Interviewer: This site sets a cluster of positive charges beside a hydrophobic patch and stretches of loop backbone, so a binder faces several kinds of chemistry at once. The target is adenosylcobinamide kinase from the Terrabacteria group, and the binder is an 81-residue helical miniprotein.

Target sequence: MKVLITGGVRSGKSSFAEKLATSFGEKVVYVATATAGDEEMRERIAKHQSRRPPNWVTVEEPVNLRDVLLTARGDAVLVDCLTLWVTNLLLKEEDVVGKAYEVVEIFPRITVPLIFVTNEVGSGIVPDNPLARKFRDVAGLVNQVFAKYCDEVYLTVAGIPVKIKGVN

Starting binder: GKTRKELMEEMVENAKKLLKKTDDPIAIFVLTEIIEYVQAAIDLAGDDISEEDFDEVEDFYKGHMEVVKKYLERLEKKKNQ

In silico complex, binder last:
């Protein structure tokens, strides 16, 4: 089972992702795409770890999702989040879309349920900067790639998950 | 102390200050996304934002700001060489 969860601010996507991951079993591998670059970030990561169920294992991996997914062992894997993962790749000047395909192409080799959390690219204040629009398009394309290769896609709205792709 | 709305307004202002200092297109994109995301939270909730939702905004802001600040520091070091 490969699941993509998307939503905006205050949509309930993180709470739903945790509930869904727990439904597959008690041992969840939580893949954090954030890095502990200083003491403040390390304290925040530890704070979030303490809020998670005690059987969950946290893996910090900002870039190499393919490698982590191939080696992860548990009842489910929860990746939080693709939005920051795309940012990490952009800032390393990687081929972002190519990296997305490298990840989804291994899905047939992975039997453990995979859950990916991403932010919906919002319709807020759109900058007049054409370069920002280009990279927004790249981020949107990554979400489309994951949505194409995931079995189910959920949009969370006001705390309510709505299945927008999957078997009836 | 400061309200959650005031803290989010500071996040937007900090990102805007960095945005004014860079012409790098990747940094411009990332900083614009930070501003847009945090401003949406201000517009939707303001001071009525729950602790859980505010924590999510703070995580998004700090995670992205850390990475873009490190990137901008690397660009600055290259200019001085």
């Amino acid at each position: 089972m490969k699941v993509l969860i998307t939503g905006g601010v205050r949509s309930g996507k993180s709470s739903f992702a945790e509930k869904l991951a727990t439904s597959f079993g008690e041992k969840v591998v939580y893949v954090a795409t954030a890095t502990a670059g200083d003491e403040e970030m390390r304290e925040r990561i530890a704070k979030h770890q303490s809020r998670r169920p005690p059987n969950w294992v946290t893996v910090e991996e900002p870039v190499n999702l393919r490698d982590v997914l191939l080696t992860a062992r548990g009842d489910a894997v929860l990746v939080d989040c693709l939005t920051l993962w795309v940012t990490n790749l952009l800032l390393k000047e990687e081929d972002v879309v190519g990296k997305a395909y490298e990840v989804v192409e291994i899905f047939p080799r992975i039997t453990v349920p995979l859950i990916f959390v991403t932010n919906e690219v919002g319709s807020g204040i759109v900058p007049d900067n054409p370069l920002a629009r280009k990279f927004r398009d790249v981020a949107g394309l990554v979400n489309q790639v994951f949505a194409k290769y995931c079995d189910e896609v959920y949009l969370t709205v006001a705390g309510i998950p709505v299945k927008i792709k999957g078997v009836n | 102390g400061k309200t959650r709305k005031e803290l989010m307004e500071e996040m937007v202002e900090n990102a805007k200050k960095l945005l004014k200092k860079t012409d790098d297109p990747i940094a411009i994109f990332v900083l614009t996304e930070i501003i847009e995301y945090v401003q949406a939270a201000i517009d939707l909730a303001g001071d009525d934002i729950s602790e859980e939702d505010f924590d999510e905004v703070e995580d998004f802001y700090k995670g992205h700001m850390e990475v873009v600040k490190k990137y901008l520091e690397r660009l600055e070091k290259k200019k001085n060489q």

What kind of evidence are we discussing?

Designer: Every structure and outcome here is computed by structure prediction, with no measurement of binding behind it. Each round makes one substitution in the binder and compares the result with the reference, the best design up to that point.

Interviewer: The first round is Asp53→Val, in the binder's third helix. What happens?

Designer: It ranks lower than the starting design. Asp53 both lies against the target's Arg10 and forms a salt bridge with it. Valine keeps the contact but has no charge to offer, and binder Ala45 also loses touch with Arg10. The charge pairing probably matters here, and aspartate stays.

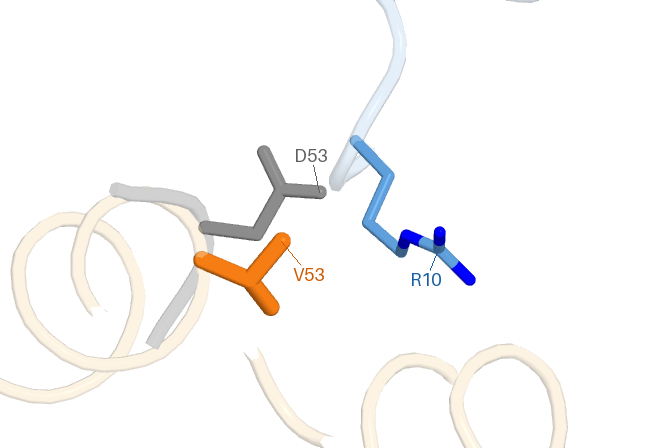
Asp53→Val beside target Arg10, with the old side chain in gray, the new one in orange and target residues in blue. Here and below, any dashes link polar atoms that lie close in one sampled model; some don't hold up in repeat predictions, and the text doesn't count them.

Interviewer: And Asp55→Lys, on the same helix?

Designer: That scores far below the reference. Asp55 forms salt bridges with the target's Arg44, Lys47 and Arg51. Putting a positive charge among them plausibly turns attraction into repulsion, although the variant cannot be placed reliably enough to describe its contacts.

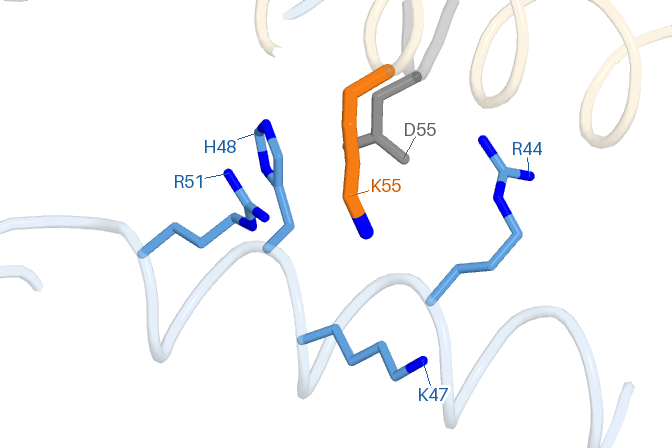
Asp55→Lys with target Arg44, Lys47, His48 and Arg51.

Interviewer: Further along that helix, what does Glu66→Ser do?

Designer: The modelled interface improves, and this becomes the reference. Glu66 hydrogen-bonds to the backbone of target Gly37 and rests against Met41, but it also sits near the negative Asp38. Serine only grazes Asp38 and Met41, while binder Lys70 takes over the bond to Gly37. Relief of charge repulsion is a likely reason for the gain.

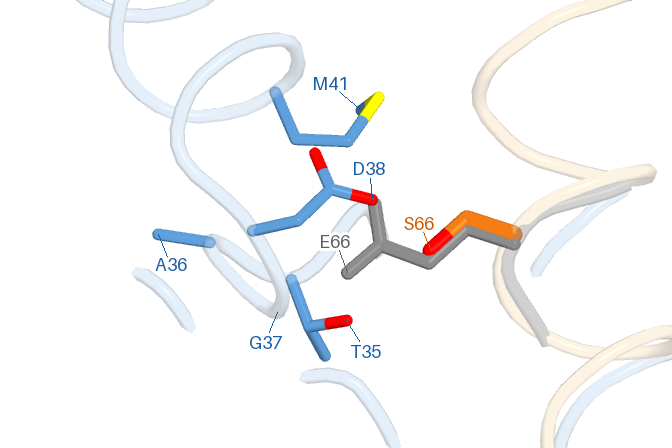
Glu66→Ser near target Gly37, Asp38 and Met41.

Interviewer: How does Val30→Leu fare in the second helix?

Designer: It underperforms in silico by a wide margin. Val30 sits against target Thr87, and with leucine the prediction finds no trustworthy arrangement of the complex. Both residues are hydrophobic, so I suspect there is too little room for the longer one.

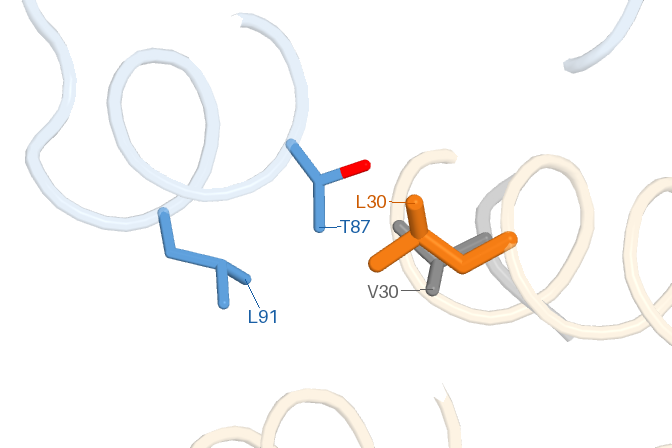
Val30→Leu with target Thr87 and Leu91.

Interviewer: What about Asp59→Glu, back in the third helix?

Designer: It is predicted to destabilize the complex. Asp59 forms a salt bridge with target Arg44 and a hydrogen bond with His48. Glutamate merely brushes those residues and Arg51, and binder Lys70 lets go of target Gly37. The charge is unchanged, which suggests that the extra methylene puts the carboxylate out of position.

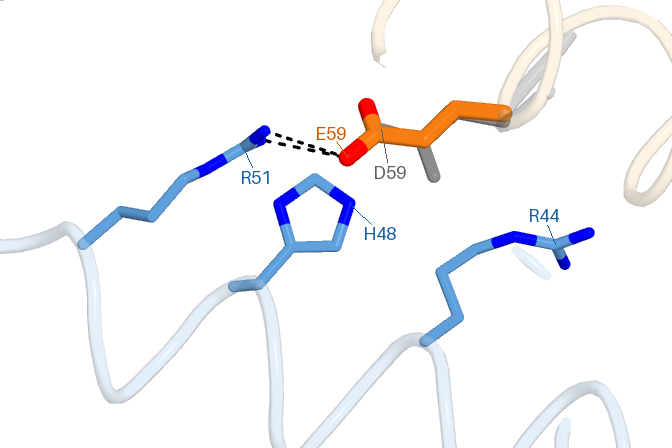
Asp59→Glu among target Arg44, His48 and Arg51.

Interviewer: What follows from Glu36→Leu, in the second helix?

Designer: The modelled interface deteriorates. Glu36 lies along the target loop at Gly124 and Ile125, hydrogen-bonds to the Ile125 backbone and pairs with Arg136. Leucine retains only the Gly124 contact. A hydrocarbon side chain can replace neither polar interaction, which probably explains the loss.

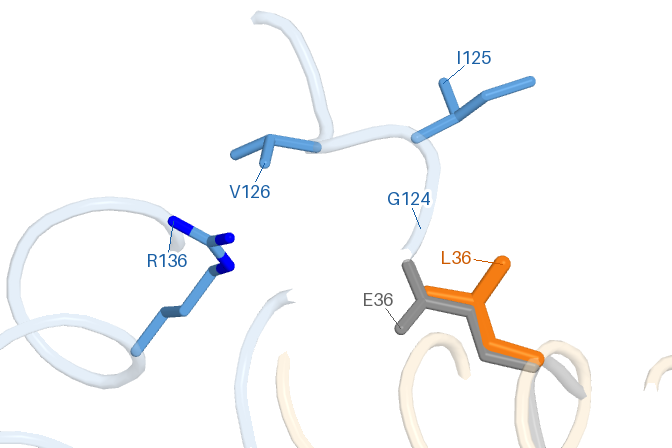
Glu36→Leu beside target Gly124, Ile125, Val126 and Arg136.

Interviewer: And Tyr71→Phe, in the third helix?

Designer: It ranks about level with the reference, so tyrosine is kept. Either ring rests on target Leu91, suggesting that the hydroxyl contributes little.

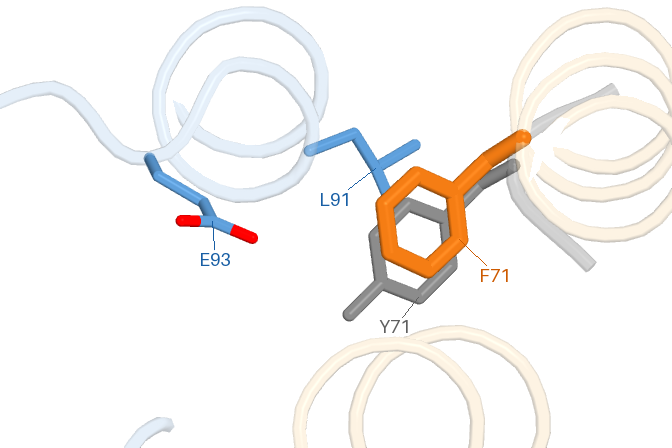
Tyr71→Phe with target Leu91 and Glu93.

Interviewer: How does Lys62→Phe, also in that helix, compare?

Designer: It scores above the reference and is carried forward. Lys62 forms a salt bridge with target Glu40 but brings its positive charge close to Arg44. Phenylalanine lies against both without any charge. Removing the repulsion while supplying a broad, flat surface may outweigh the loss of that bridge and of the one between binder Asp55 and target Arg44.

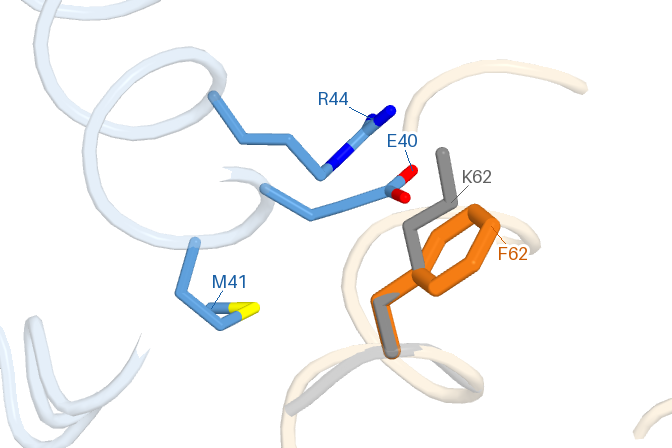
Lys62→Phe near target Glu40, Met41 and Arg44.

Interviewer: Ala45→Gly falls in the loop between those two helices. What is the result?

Designer: This is predicted to stabilize the complex, and it joins the reference. Alanine simply touches target Arg10, whereas glycine hydrogen-bonds to it through its backbone. Binder Ala41 gains a backbone hydrogen bond to the same arginine, and binder Leu44 and Ile49 close in around it. Glycine's small size and flexibility may let the loop cradle Arg10.

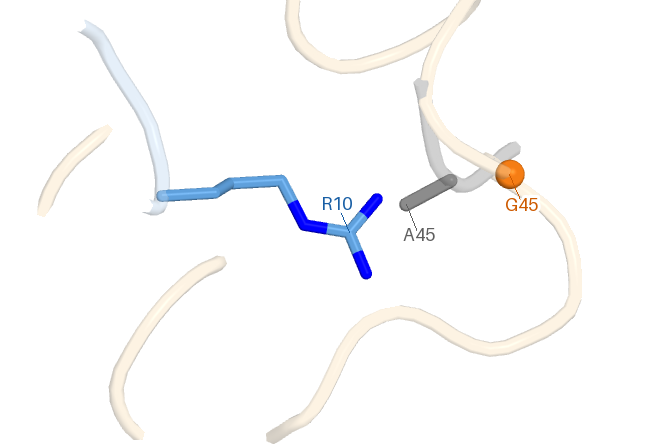
Ala45→Gly beside target Arg10.

Interviewer: What does Lys70→Gln do in the third helix?

Designer: The ranking is essentially unchanged, and lysine stays. Glutamine gives up the hydrogen bond to the backbone of target Gly37 and hardly reaches that residue. The salt bridge from binder Glu33 to target Arg136 also disappears, so neither interaction seems decisive in this setting.

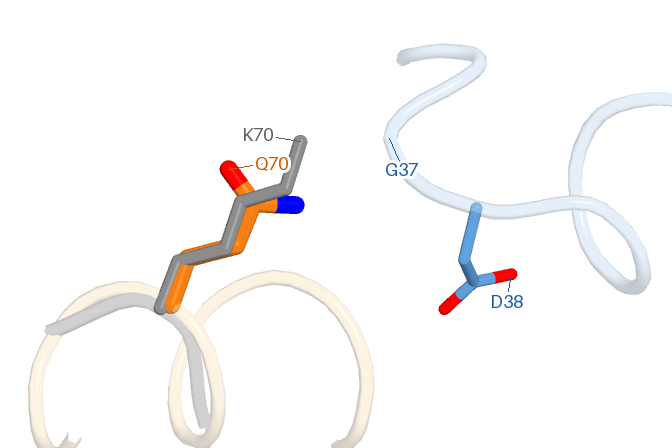
Lys70→Gln with target Gly37 and Asp38.

Interviewer: And Ala40→Glu, in the second helix?

Designer: It scores on a par with the reference and is not adopted. Alanine has only a glancing contact with target Val9, while glutamate settles against it. Added contact does not necessarily bring a predicted benefit.

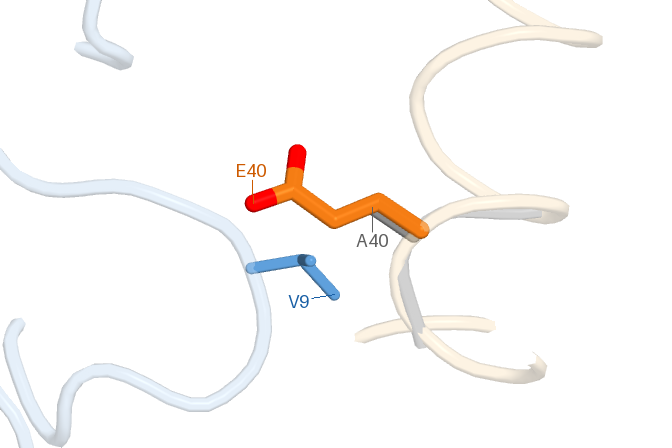
Ala40→Glu next to target Val9.

Interviewer: At the end of that helix, what comes of Leu44→Tyr?

Designer: The variant ranks lower. Tyrosine lies against target Arg10 as leucine does, but binder Ala41 loses its backbone hydrogen bond there. Farther away, binder Glu33 loses its bridge to target Arg136, and binder Glu36 its contact with target Gly124. The bulkier ring may nudge the helix out of place.

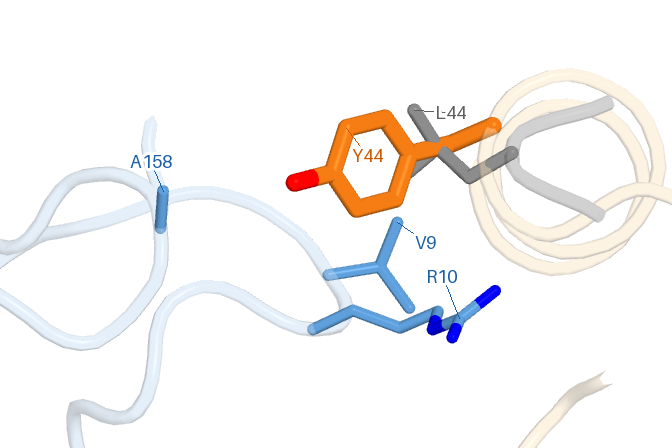
Leu44→Tyr with target Val9, Arg10 and Ala158.

Interviewer: What about Phe29→Ile, toward the helix's other end?

Designer: It underperforms the reference in silico. Phe29 nestles among the target's Leu90, Ala132, Phe135 and Arg136. Isoleucine keeps Phe135 but otherwise shifts to Leu131 and Lys134. Its binder neighbors rearrange too, gaining some contacts while Pro25 and Ile26 come away from target Phe135. The aromatic ring seems to fill this patch better than a branched chain.

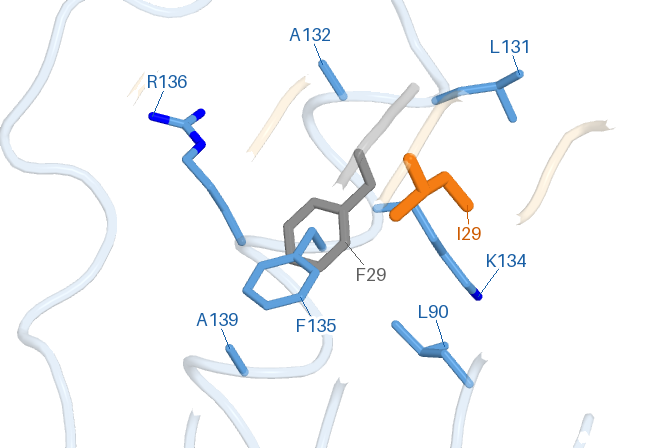
Phe29→Ile amid target Leu90, Leu131, Ala132, Lys134, Phe135 and Arg136.

Interviewer: How does Ala41→Val, in the same helix, turn out?

Designer: The modelled interface deteriorates. Ala41 touches target Val9 while its backbone hydrogen-bonds to Arg10. Valine touches both but loses that bond, and binder Glu56 loses its own bond to the Arg10 backbone. The added bulk probably holds the target loop slightly away.

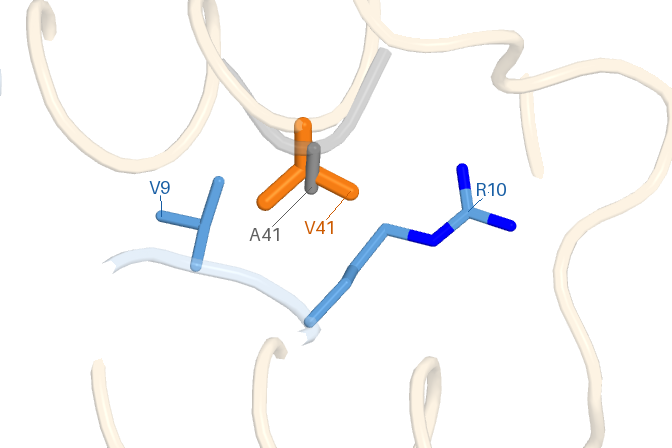
Ala41→Val beside target Val9 and Arg10.

Interviewer: And Ala41→Lys at that position?

Designer: It ranks far below the reference. Lysine contacts target Val9 and hydrogen-bonds to its backbone, but alanine's backbone bond to Arg10 is gone. Arg10 also loses its contact with binder Ile49, its salt bridge with Asp53 and its hydrogen bond with Glu56. Both replacements point to a shortage of space, and a positive charge near arginine may compound the problem.

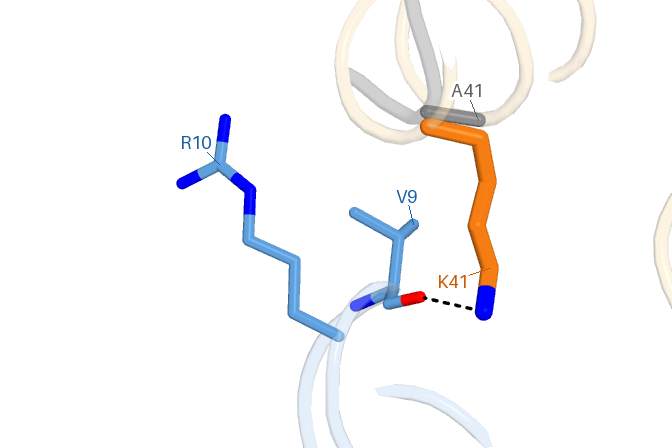
Ala41→Lys beside target Val9 and Arg10.

Interviewer: What happens with Glu56→Tyr, in the third helix?

Designer: The substitution is predicted to destabilize the complex. Glu56 forms a salt bridge with target Lys13 and hydrogen-bonds to Ser14 and the Arg10 backbone. Tyrosine only leans on Ser14. Among other shifts, binder Glu33 and Glu51 lose their bridges to target Arg136 and Arg51, respectively. A neutral ring appears to be a poor substitute for a carboxylate in this polar niche.

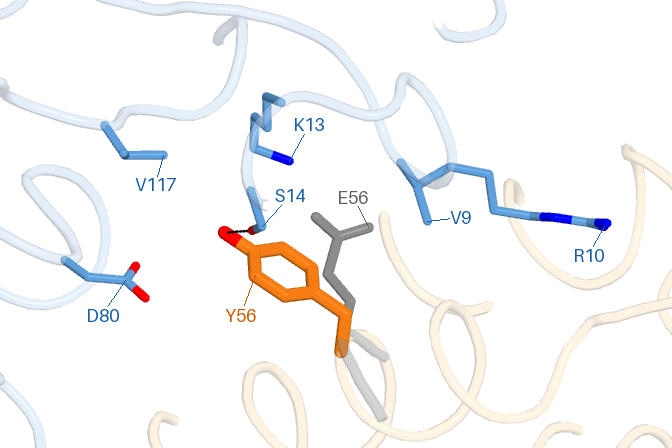
Glu56→Tyr with target Val9, Arg10, Lys13 and Ser14.

Interviewer: Which design comes out best overall?

Designer: The one carrying Glu66→Ser + Lys62→Phe + Ala45→Gly. It ranks far higher than the start, and its interface is predicted with confidence. In this model, binder Ser66 hydrogen-bonds to target Asp38, the residue that the original glutamate probably repels.

Final binder: GKTRKELMEEMVENAKKLLKKTDDPIAIFVLTEIIEYVQAAIDLGGDDISEEDFDEVEDFYFGHMSVVKKYLERLEKKKNQ

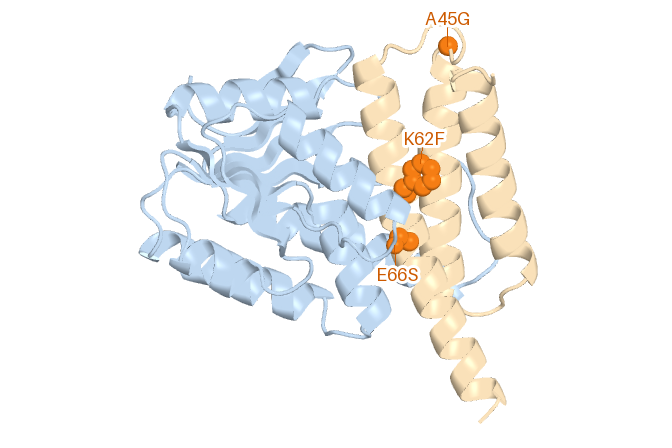
The whole final complex, with the target in pale blue, the binder in pale orange and the side chains that differ from the start as orange spheres.

Interviewer: So what does this target want from a binder?

Designer: The predictions favor acidic side chains facing its basic residues. That means binder Asp53 at target Arg10, Asp55 at Lys47 and Arg51, Glu56 at Lys13, Asp59 at Arg44 and His48, and Glu36 at Arg136. Reach appears to matter as well as charge, since position 59 prefers aspartate to glutamate.

On the hydrophobic patch, they favor an aromatic ring at binder position 29 and a compact valine at 30, while either tyrosine or phenylalanine serves at 71. Around target Arg10, they favor small binder residues, Ala41 and Gly45, whose backbones can bond to the arginine, with leucine preferred to tyrosine at 44.

Where a binder charge would sit near a like charge on the target, they favor neutral residues, as with Phe62 and Ser66. They disfavor stripping the well-paired carboxylates and adding bulk at close-fitting positions. The steepest predicted penalties come from leucine at binder position 30 and lysine at 41 or 55.